User: The target is DUF7352 domain-containing protein from Marinospirillum, and the binder is a nanobody. Residues are numbered straight along each chain.
Target sequence: MKTVHKFRLECGGALNSLKLRKGFRLVHSEYLVTEKAVFVWIEVPLDLSLPEVQLKLRVFRTGEAIPRNFSYLSSAVDGFGPEAYHIYSLEAQDLVMGQVA
Starting nanobody: QVQLQESGGGLVQAGGSLRLSCAVSGIIDSINAMYWYRQAPGKQRELVAIILESGVTKYADSAKGRFTISRDNTKNTVYLQMDNLKPEDTAVYYCNAPLSSGQYWGQGTQVTVSS

Backbone model:
Amino acid sequence: MKTVHKFRLECGGALNSLKLRKGFRLVHSEYLVTEKAVFVWIEVPLDLSLPEVQLKLRVFRTGEAIPRNFSYLSSAVDGFGPEAYHIYSLEAQDLVMGQVA
Amino acid sequence: QVQLQESGGGLVQAGGSLRLSCAVSGIIDSINAMYWYRQAPGKQRELVAIILESGVTKYADSAKGRFTISRDNTKNTVYLQMDNLKPEDTAVYYCNAPLSSGQYWGQGTQVTVSS
């Protein structure tokens, strides 16, 4: 059994930390005009035997400099304007490559 | 934003029962699930139970059949009923929601189960 959680992300350089059960999957991102905020929808397992991990996300606008230790996940386009918001994860070396930083 | 206050902990003998409460205040229309965690001394915080907005519940194996999570939306309160308590249930219990960074972790409520 699974569920989908919705998370509001803070923009403007904030590092958003999500506590997610292992086996999660980003399924959608969107800028919601009525909320004036970027949201992500993340599928998570309901099997409580699975451990939790931290996913650290930062939102960048088109043209912002992106530090090398961030990896692209998704973009959310403002449906009423030309703005786009790009969601990057802080690299989790133990989750992706196992490389020591 | 969202504030969570745990209560109802205490000292209880093995086999006893406790009911923990989590009072929720602030901007609660952004919360679609509530979680109970516990942390024993020297251990990492672990998830014990989940209740979804739909009313669906799930439990860790260690809690199944003994613990019941419930909510009262009219009081913005989530409960954890703990029955047949064992010494290994001794921990600080926290409620939380799956929110982005900056989510509040309160002081928790201490549960001590003596043999």
């Amino acid at each position: 059994m699974k569920t989908v959680h919705k998370f509001r992300l803070e923009c403007g350089g904030a590092l958003n930390s999500l506590k997610l059960r292992k086996g999660f999957r980003l399924v959608h991102s969107e800028y919601l005009v009525t909320e004036k905020a970027v949201f992500v929808w993340i599928e998570v397992p309901l099997d409580l035997s699975l451990p939790e991990v931290q996913l650290k996300l930062r939102v960048f606008r088109t043209g912002e400099a992106i530090p090398r230790n961030f990896s692209y996940l998704s973009s959310a386009v403002d449906g009423f304007g030309p703005e786009a918001y790009h969601i990057y994860s802080l690299e989790a070396q133990d989750l992706v490559m196992g490389q020591v930083a | 934003q969202v504030q969570l206050q745990e209560s109802g902990g205490g000292l209880v003998q093995a086999g006893g029962s406790l009911r923990l409460s989590c009072a929720v205040s602030g901007i609660i229309d952004s919360i679609n699930a509530m979680y109970w965690y516990r942390q024993a001394p020297g251990k990492q915080r672990e998830l014990v139970a989940i209740i979804l907005e739909s009313g669906v519940t799930k439990y860790a194996d260690s809690a199944k059949g003994r613990f019941t999570i419930s909510r009262d939306n009219t009081k913005n309160t989530v409960y954890l009923q703990m029955d047949n308590l064992k010494p290994e249930d001794t921990a600080v219990y926290y409620c939380n929601a799956p929110l982005s960074s900056g989510q509040y972790w309160g002081q928790g409520t201490q549960v001590t189960v003596s043999s």
Everything said here about structure and binding is inferred by computation, not observed in an experiment. Can you tell me whether L to H at position 52 together with S to R at position 101 improves or worsens binding to the target?

Expert: The pair is predicted to worsen it, so the starting design remains the incumbent. The binder's L52, in CDR2, rests against the target's T3 and L46, while its S101, in CDR3, has no lasting contact. With H52 and R101, the model finds no reliable placement. Histidine is more polar than leucine and probably suits L46 less well, but this variant cannot separate the two mutations.

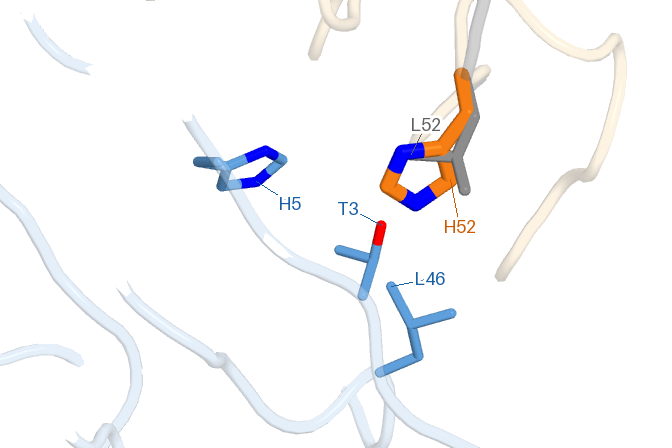
L to H at position 52, laid onto the earlier design's pose, near the target's T3, H5 and L46; the old side chain is gray, the new one orange and the target's residues blue. Only one of the repeated predictions is pictured each time, with dashes for its possible hydrogen bonds; a bond that most other predictions lack is treated as absent in the text.

User: I would like to ask, if you don't mind, whether L to M at position 52 with S to F at position 101 is bad news for the binding of the binder.

Expert: Yes, the prediction is bad news, and the incumbent stays. The binder's L52 again starts against the target's T3 and L46, and S101 again starts without a steady partner. Neither M52 nor F101 can be placed with confidence. Methionine is also nonpolar, so loss of greasy character does not explain the result, and the contacts do not show which mutation is responsible.

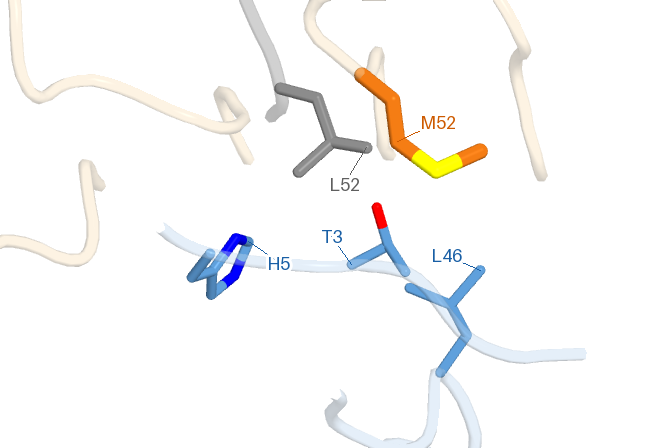
L to M at position 52, with the target's T3, H5 and L46.

User: If we make L to H at position 52 alone, leaving S101 in place, do we lose affinity?

Expert: Yes, affinity is predicted to fall, and the incumbent is unchanged. This variant isolates the CDR2 mutation: H52 by itself is enough to leave the model without a dependable pose. The binder's leucine had nonpolar contact with the target's L46 and also touched T3. A likely reason for the loss is that histidine's more polar ring is a poorer partner for L46.

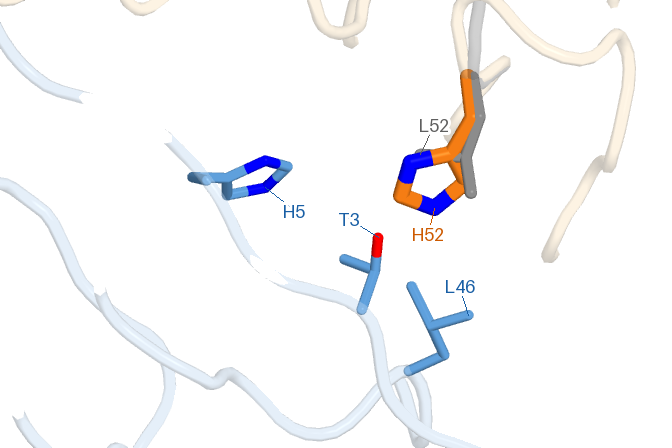
L to H at position 52 alone, laid onto the earlier design's pose, with the target's T3, H5 and L46.

User: Is binding to the target diminished in the Q to D at position 103 variant?

Expert: No, it is predicted to be undiminished, but not improved either, so Q103 stays in the incumbent. This CDR3 residue has only slight contact with the target's S17 and K19, and D103 keeps just a light touch on K19. Elsewhere, the binder's Y37 and N96 gain hydrogen bonds to K19, and N32 gains one to the backbone of K6. Against that, Y35 loses its hydrogen bond to H5, K58 its packing on M1, and P98 its packing on H5. These gains and losses may roughly cancel.

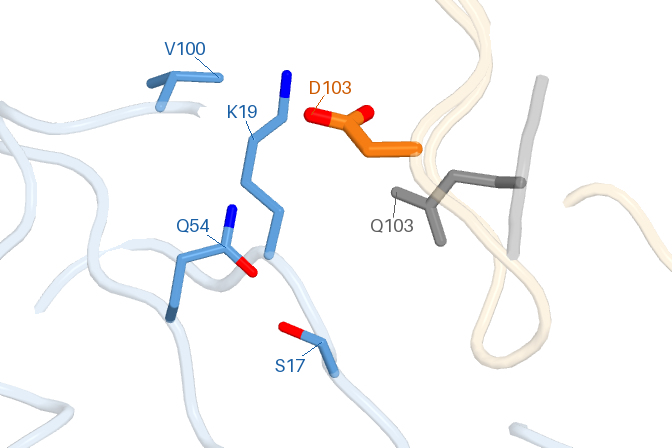
Q to D at position 103, with the target's S17, K19, Q54 and V100.

User: Can you tell me whether L to Y at position 52 with Y to H at position 59 improves or worsens binding to the target?

Expert: It is predicted to worsen it, and the incumbent stays. Both residues are in the binder's CDR2: L52 lies against the target's T3 and L46, and Y59 lightly touches L48. The model cannot settle either replacement at the interface. Tyrosine is larger than leucine and carries a polar hydroxyl, which may suit the L52 site poorly, but H59 changes at the same time and could share the blame.

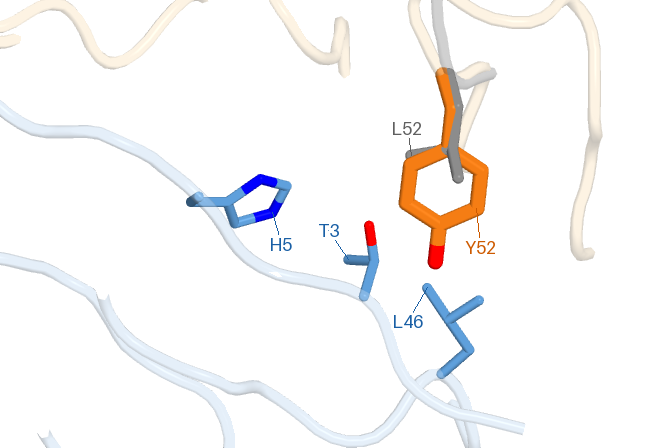
L to Y at position 52, laid onto the earlier design's pose, with the target's T3, H5 and L46.

User: I would like to ask whether I to K at position 50 is bad news for the binding of the binder.

Expert: Yes, it is predicted to be bad news, so I50 is kept. This CDR2 isoleucine packs against the target's L48, one nonpolar side chain on another. K50 has no trustworthy placement. The probable problem is charge: lysine brings a positive group to a spot where the incumbent offers L48 a greasy surface.

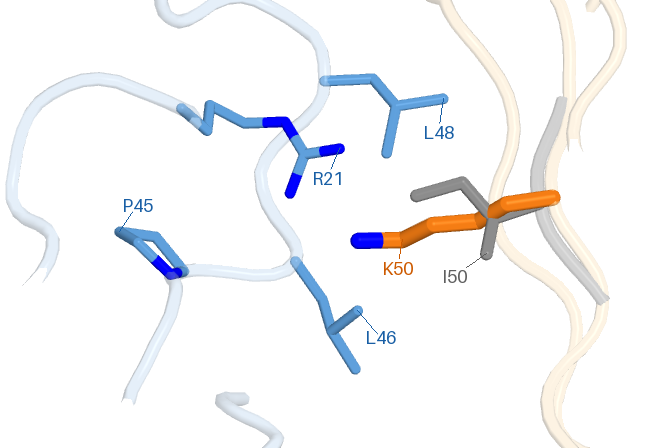
I to K at position 50, laid onto the earlier design's pose, with the target's R21, P45, L46 and L48.

User: If we make P to L at position 98, do we lose affinity?

Expert: No, we are predicted to gain it, and this variant becomes the incumbent. In CDR3, both the old proline and the new leucine pack on the target's H5 and F7. Around them, the binder's S30 gains a hydrogen bond to K6, and N32 gains one to K6's backbone. Y35 loses its hydrogen bond to H5, while Y37 loses both its hydrogen bond to E52 and its packing there. Leucine's flexible nonpolar side chain may suit F7 better, though the listed contacts at position 98 itself do not change.

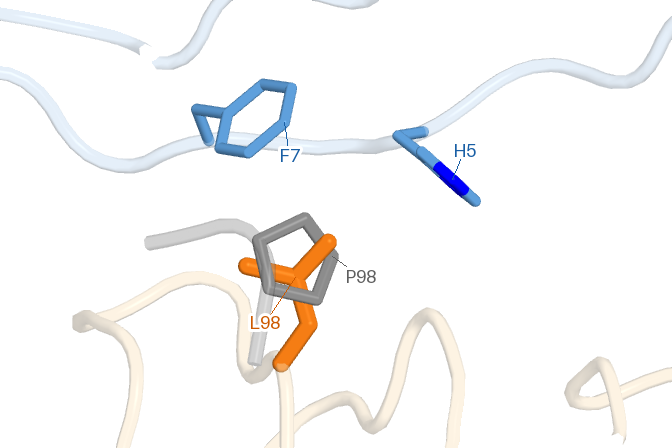
P to L at position 98, with the target's H5 and F7.

User: With L98 now carried forward, is binding to the target diminished in the variant with Y to F at position 59 and L to V at position 98?

Expert: No, it is predicted to be enhanced, and both mutations enter the incumbent. F59, in CDR2, keeps the light touch on the target's L48 that Y59 had. V98, in CDR3, still packs on F7 but no longer on H5. The binder's Y35 regains a hydrogen bond to H5, and Y37 regains its hydrogen bond to E52 and its packing there. The smaller valine may leave room for this arrangement, but the gain belongs to the pair as tested.

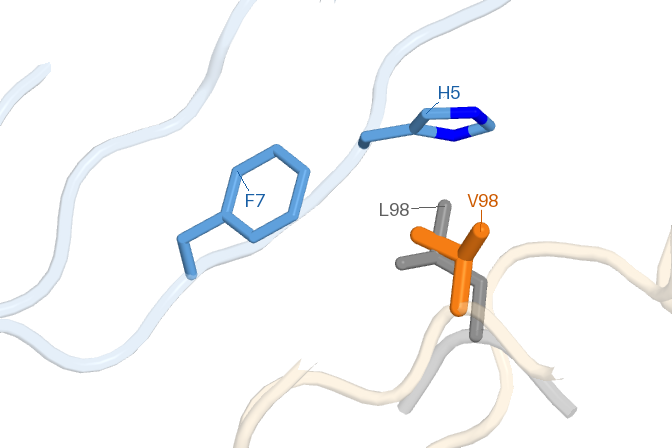
L to V at position 98, with the target's H5 and F7.

User: Can you tell me whether F to L at position 59 with L to D at position 99 improves or worsens binding to the target?

Expert: It is predicted to worsen it greatly, so F59 and L99 remain. In the incumbent, F59 lightly touches the target's L48, and L99, in CDR3, lightly touches K6 and F7. Neither L59 nor D99 receives a reliable pose. Such slight starting contacts do not explain so large a fall, and the pairing hides which mutation matters more.

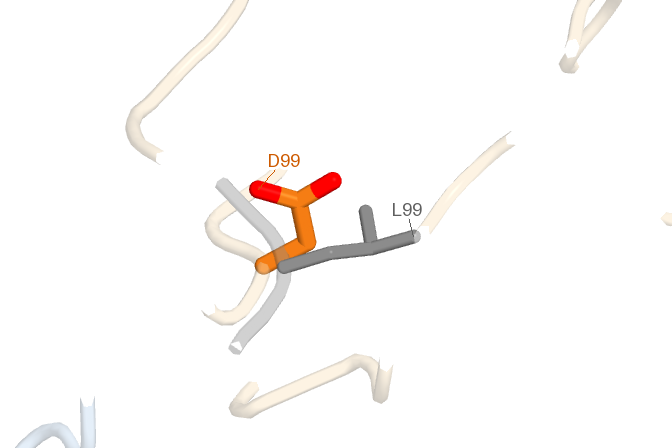
L to D at position 99, with no target residue close enough to be drawn.

User: I would like to ask whether D to V at position 29 with N to S at position 32 is bad news for the binding of the binder.

Expert: Yes, very bad news by prediction, and the incumbent stands. Both positions are in CDR1. D29 lightly touches the target's R8, while N32 packs on H5 and hydrogen-bonds to the backbone of K6. The model cannot place V29 or S32 with confidence. Valine removes a negative charge near R8, and serine is shorter than asparagine, so either change could weaken the local fit; their shares are unknown.

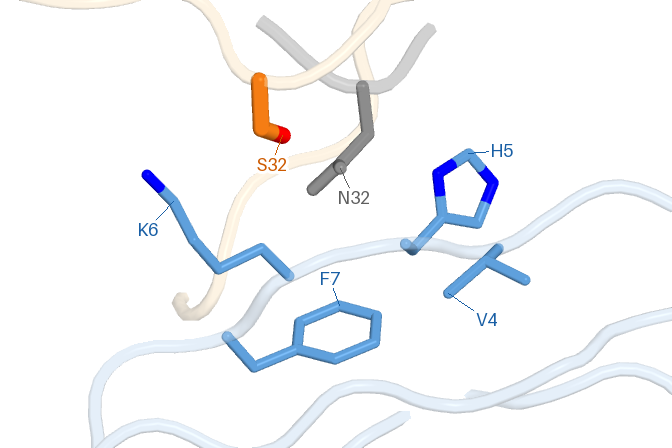
N to S at position 32, with the target's V4, H5, K6 and F7.

User: If we make F to D at position 59 and L to F at position 99, do we lose affinity?

Expert: Yes, a large loss is predicted, and the incumbent is kept. D59 loses steady contact with the target, whereas F99 keeps a light touch on K6 and F7. The whole pose shifts: the binder's Y35 now packs on H5 and L46, and Y37 on L48, but Y37 gives up E52 and I50 gives up L48. A charged aspartate probably suits the area near L48 less well than phenylalanine, though F99 may also contribute.

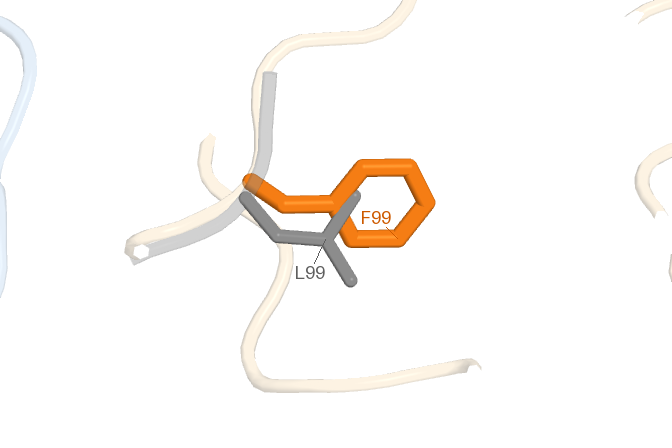
L to F at position 99, with no target residue close enough to be drawn.

User: Is binding to the target diminished in the Q to D at position 103 variant, now that the incumbent carries F59 and V98?

Expert: No, this time it is predicted to be enhanced, and D103 is carried forward. In this incumbent, Q103 packs on the target's K19 and hydrogen-bonds to its backbone. D103 keeps the packing and forms a salt bridge with K19. The binder's Y37 and N96 also gain hydrogen bonds to K19, and K58 gains packing on L48, while Y35 loses its hydrogen bond to H5. Opposite charges are the likely advantage, and the setting matters: the same mutation was neutral in the starting design, where D103 only grazed K19.

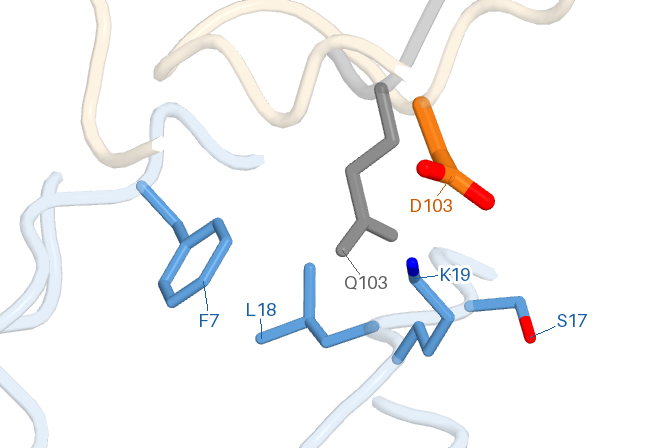
Q to D at position 103, with the target's F7, S17, L18 and K19.

User: Can you tell me whether D to N at position 103 improves or worsens binding to the target?

Expert: It is predicted to worsen it greatly, so D103 stays. N103 only grazes the target's K19 and E52, without the packing or salt bridge that D103 had with K19. The pose also shifts: the binder's Y35 gains contacts with H5 and L46, but Y37 loses its hydrogen bonds to K19 and E52 and its packing on E52. Asparagine is similar in size to aspartate but uncharged, so the missing negative charge is a reasonable explanation.

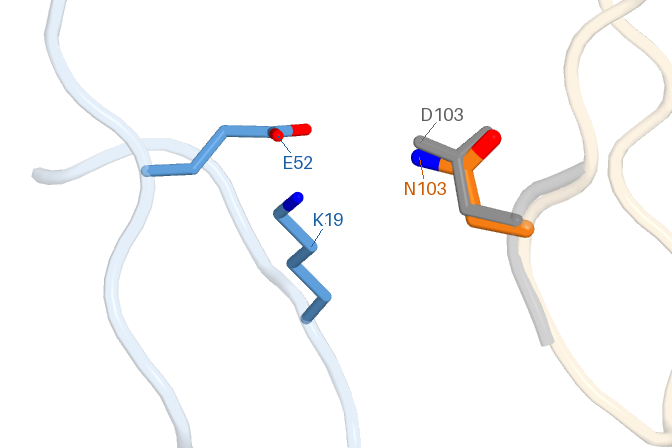
D to N at position 103, with the old binder laid onto the new pose and the target's K19 and E52 drawn.

User: I would like to ask whether L to N at position 52 with V to D at position 98 is bad news for the binding of the binder.

Expert: Yes, the prediction is very bad news, and the incumbent is unchanged. L52 packs on the target's T3 and L46, and V98 packs on F7. Neither N52 nor D98 can be placed reliably. Both mutations put polar or charged groups where nonpolar side chains had been, which likely costs contact with L46 and F7, but the damage cannot be divided between them.

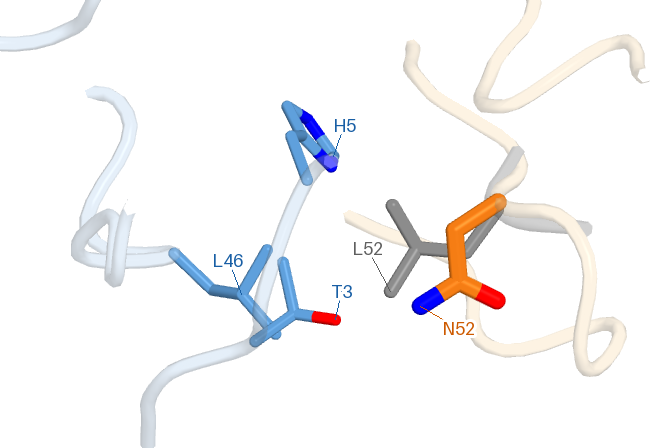
L to N at position 52, laid onto the earlier design's pose, with the target's T3, H5 and L46.

User: If we make Y to F at position 35, do we lose affinity?

Expert: Yes, a large fall is predicted, so Y35 remains. This CDR1 tyrosine sits lightly among the target's H5, K19, R21 and E52. F35 has no dependable pose. The mutation removes only the hydroxyl, so the inference is that this polar, charged neighborhood tolerates a purely nonpolar ring poorly, even though the incumbent shows no steady hydrogen bond from Y35.

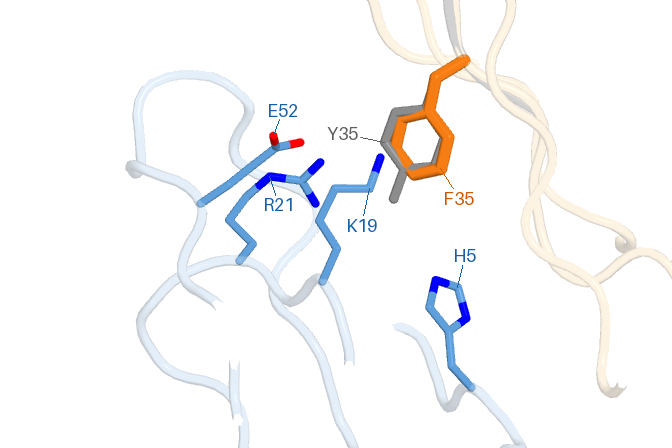
Y to F at position 35, laid onto the earlier design's pose, with the target's H5, K19, R21 and E52.

User: Is binding to the target diminished in the I to K at position 50 variant, tried again on the current incumbent?

Expert: Yes, greatly diminished by prediction, and I50 is retained. The isoleucine still packs on the target's L48, and K50 again cannot be placed with confidence. As in the starting design, a positive charge is probably a poor replacement for nonpolar contact here.

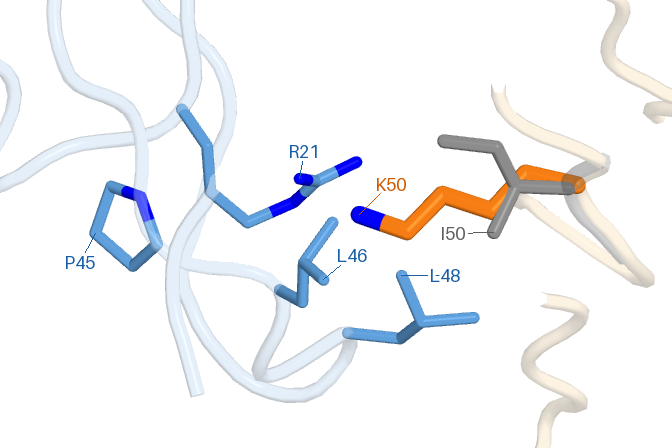
I to K at position 50, laid onto the earlier design's pose, with the target's R21, P45, L46 and L48.

User: Can you tell me whether F to L at position 59 with V to F at position 98 improves or worsens binding to the target?

Expert: It is predicted to worsen it greatly, and the incumbent keeps F59 and V98. F59 lightly touches the target's L48, and V98 packs on F7; neither replacement gets a reliable pose. Phenylalanine is much bulkier than valine and may not fit at position 98, but L59 arrives with it, so the cause is not isolated.

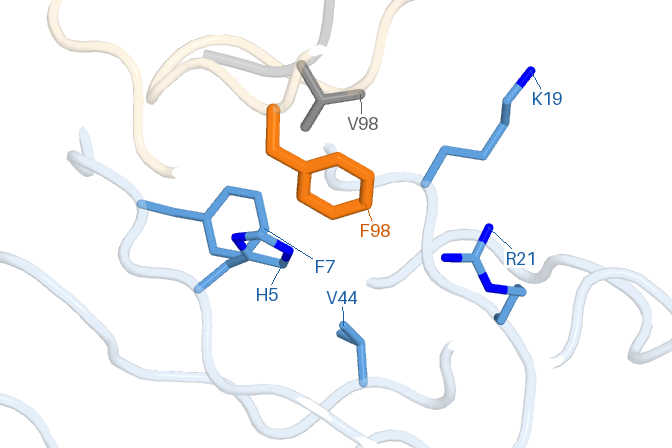
V to F at position 98, with the target's H5, F7, K19, R21 and V44.

User: I would like to ask whether Y to E at position 35 is bad news for the binding of the binder.

Expert: No, it is predicted to be good news, and E35 joins the incumbent. Where Y35 only brushed the target's H5, K19, R21 and E52, E35 forms salt bridges with K19 and R21. The binder's K58 loses its packing on L48. The likely gain is a negative charge facing two positive ones, apparently enough to outweigh that loss and the nearby acidic E52.

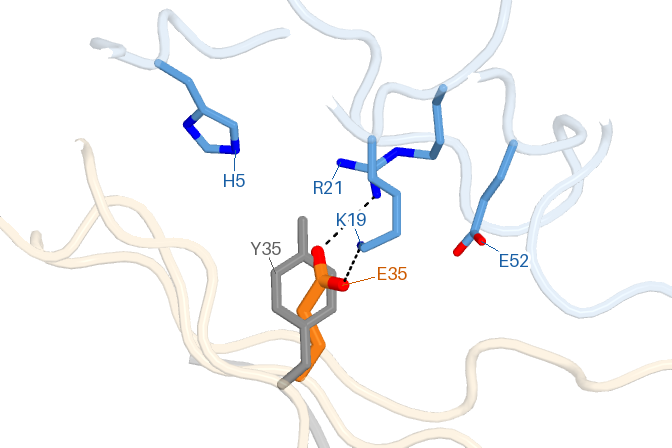
Y to E at position 35, with the target's H5, K19, R21 and E52.

User: That was the last variant. Which design is best overall, and what does this target want from a binder?

Expert: The last incumbent is best overall, and is predicted to bind far better than the start. It carries Y to E at position 35, Y to F at 59, P to V at 98 and Q to D at 103.
Final design: QVQLQESGGGLVQAGGSLRLSCAVSGIIDSINAMEWYRQAPGKQRELVAIILESGVTKFADSAKGRFTISRDNTKNTVYLQMDNLKPEDTAVYYCNAVLSSGDYWGQGTQVTVSS

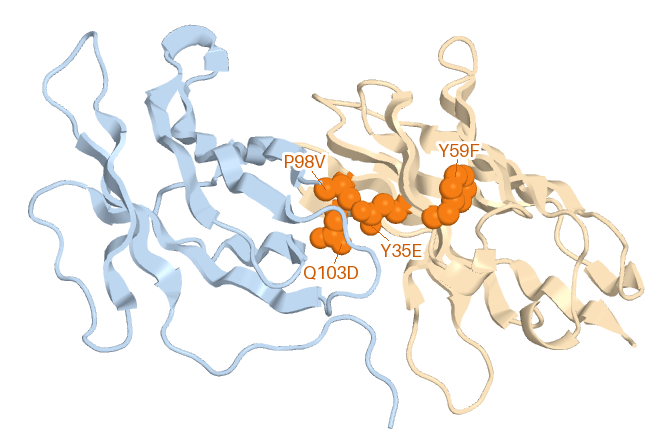
The whole final complex, with the target pale blue, the binder pale orange and the side chains that differ from the start shown as orange spheres.

The predictions favor two kinds of chemistry. Toward the target's L46 and L48, the binder should stay nonpolar: keep L52, whose replacement by histidine alone fails, and I50, where lysine fails twice. Position 98 favors a compact nonpolar side chain against F7. Leucine improves on proline, and valine does well alongside F59; aspartate and phenylalanine fail there, but only in pairs. F59 looks suitable near L48, though its own contribution is never isolated.

Toward K19 and R21, the predictions favor acids: E35 for both, and D103 for K19 once the surrounding interface suits it. Avoid phenylalanine at 35 and asparagine at 103. Y37 and N96 support this side with hydrogen bonds to K19, and Y37 also engages E52; neither was mutated, so their preferences are untested. N32 is worth keeping for its contacts with H5 and the backbone of K6, although its only replacement came with a change at D29.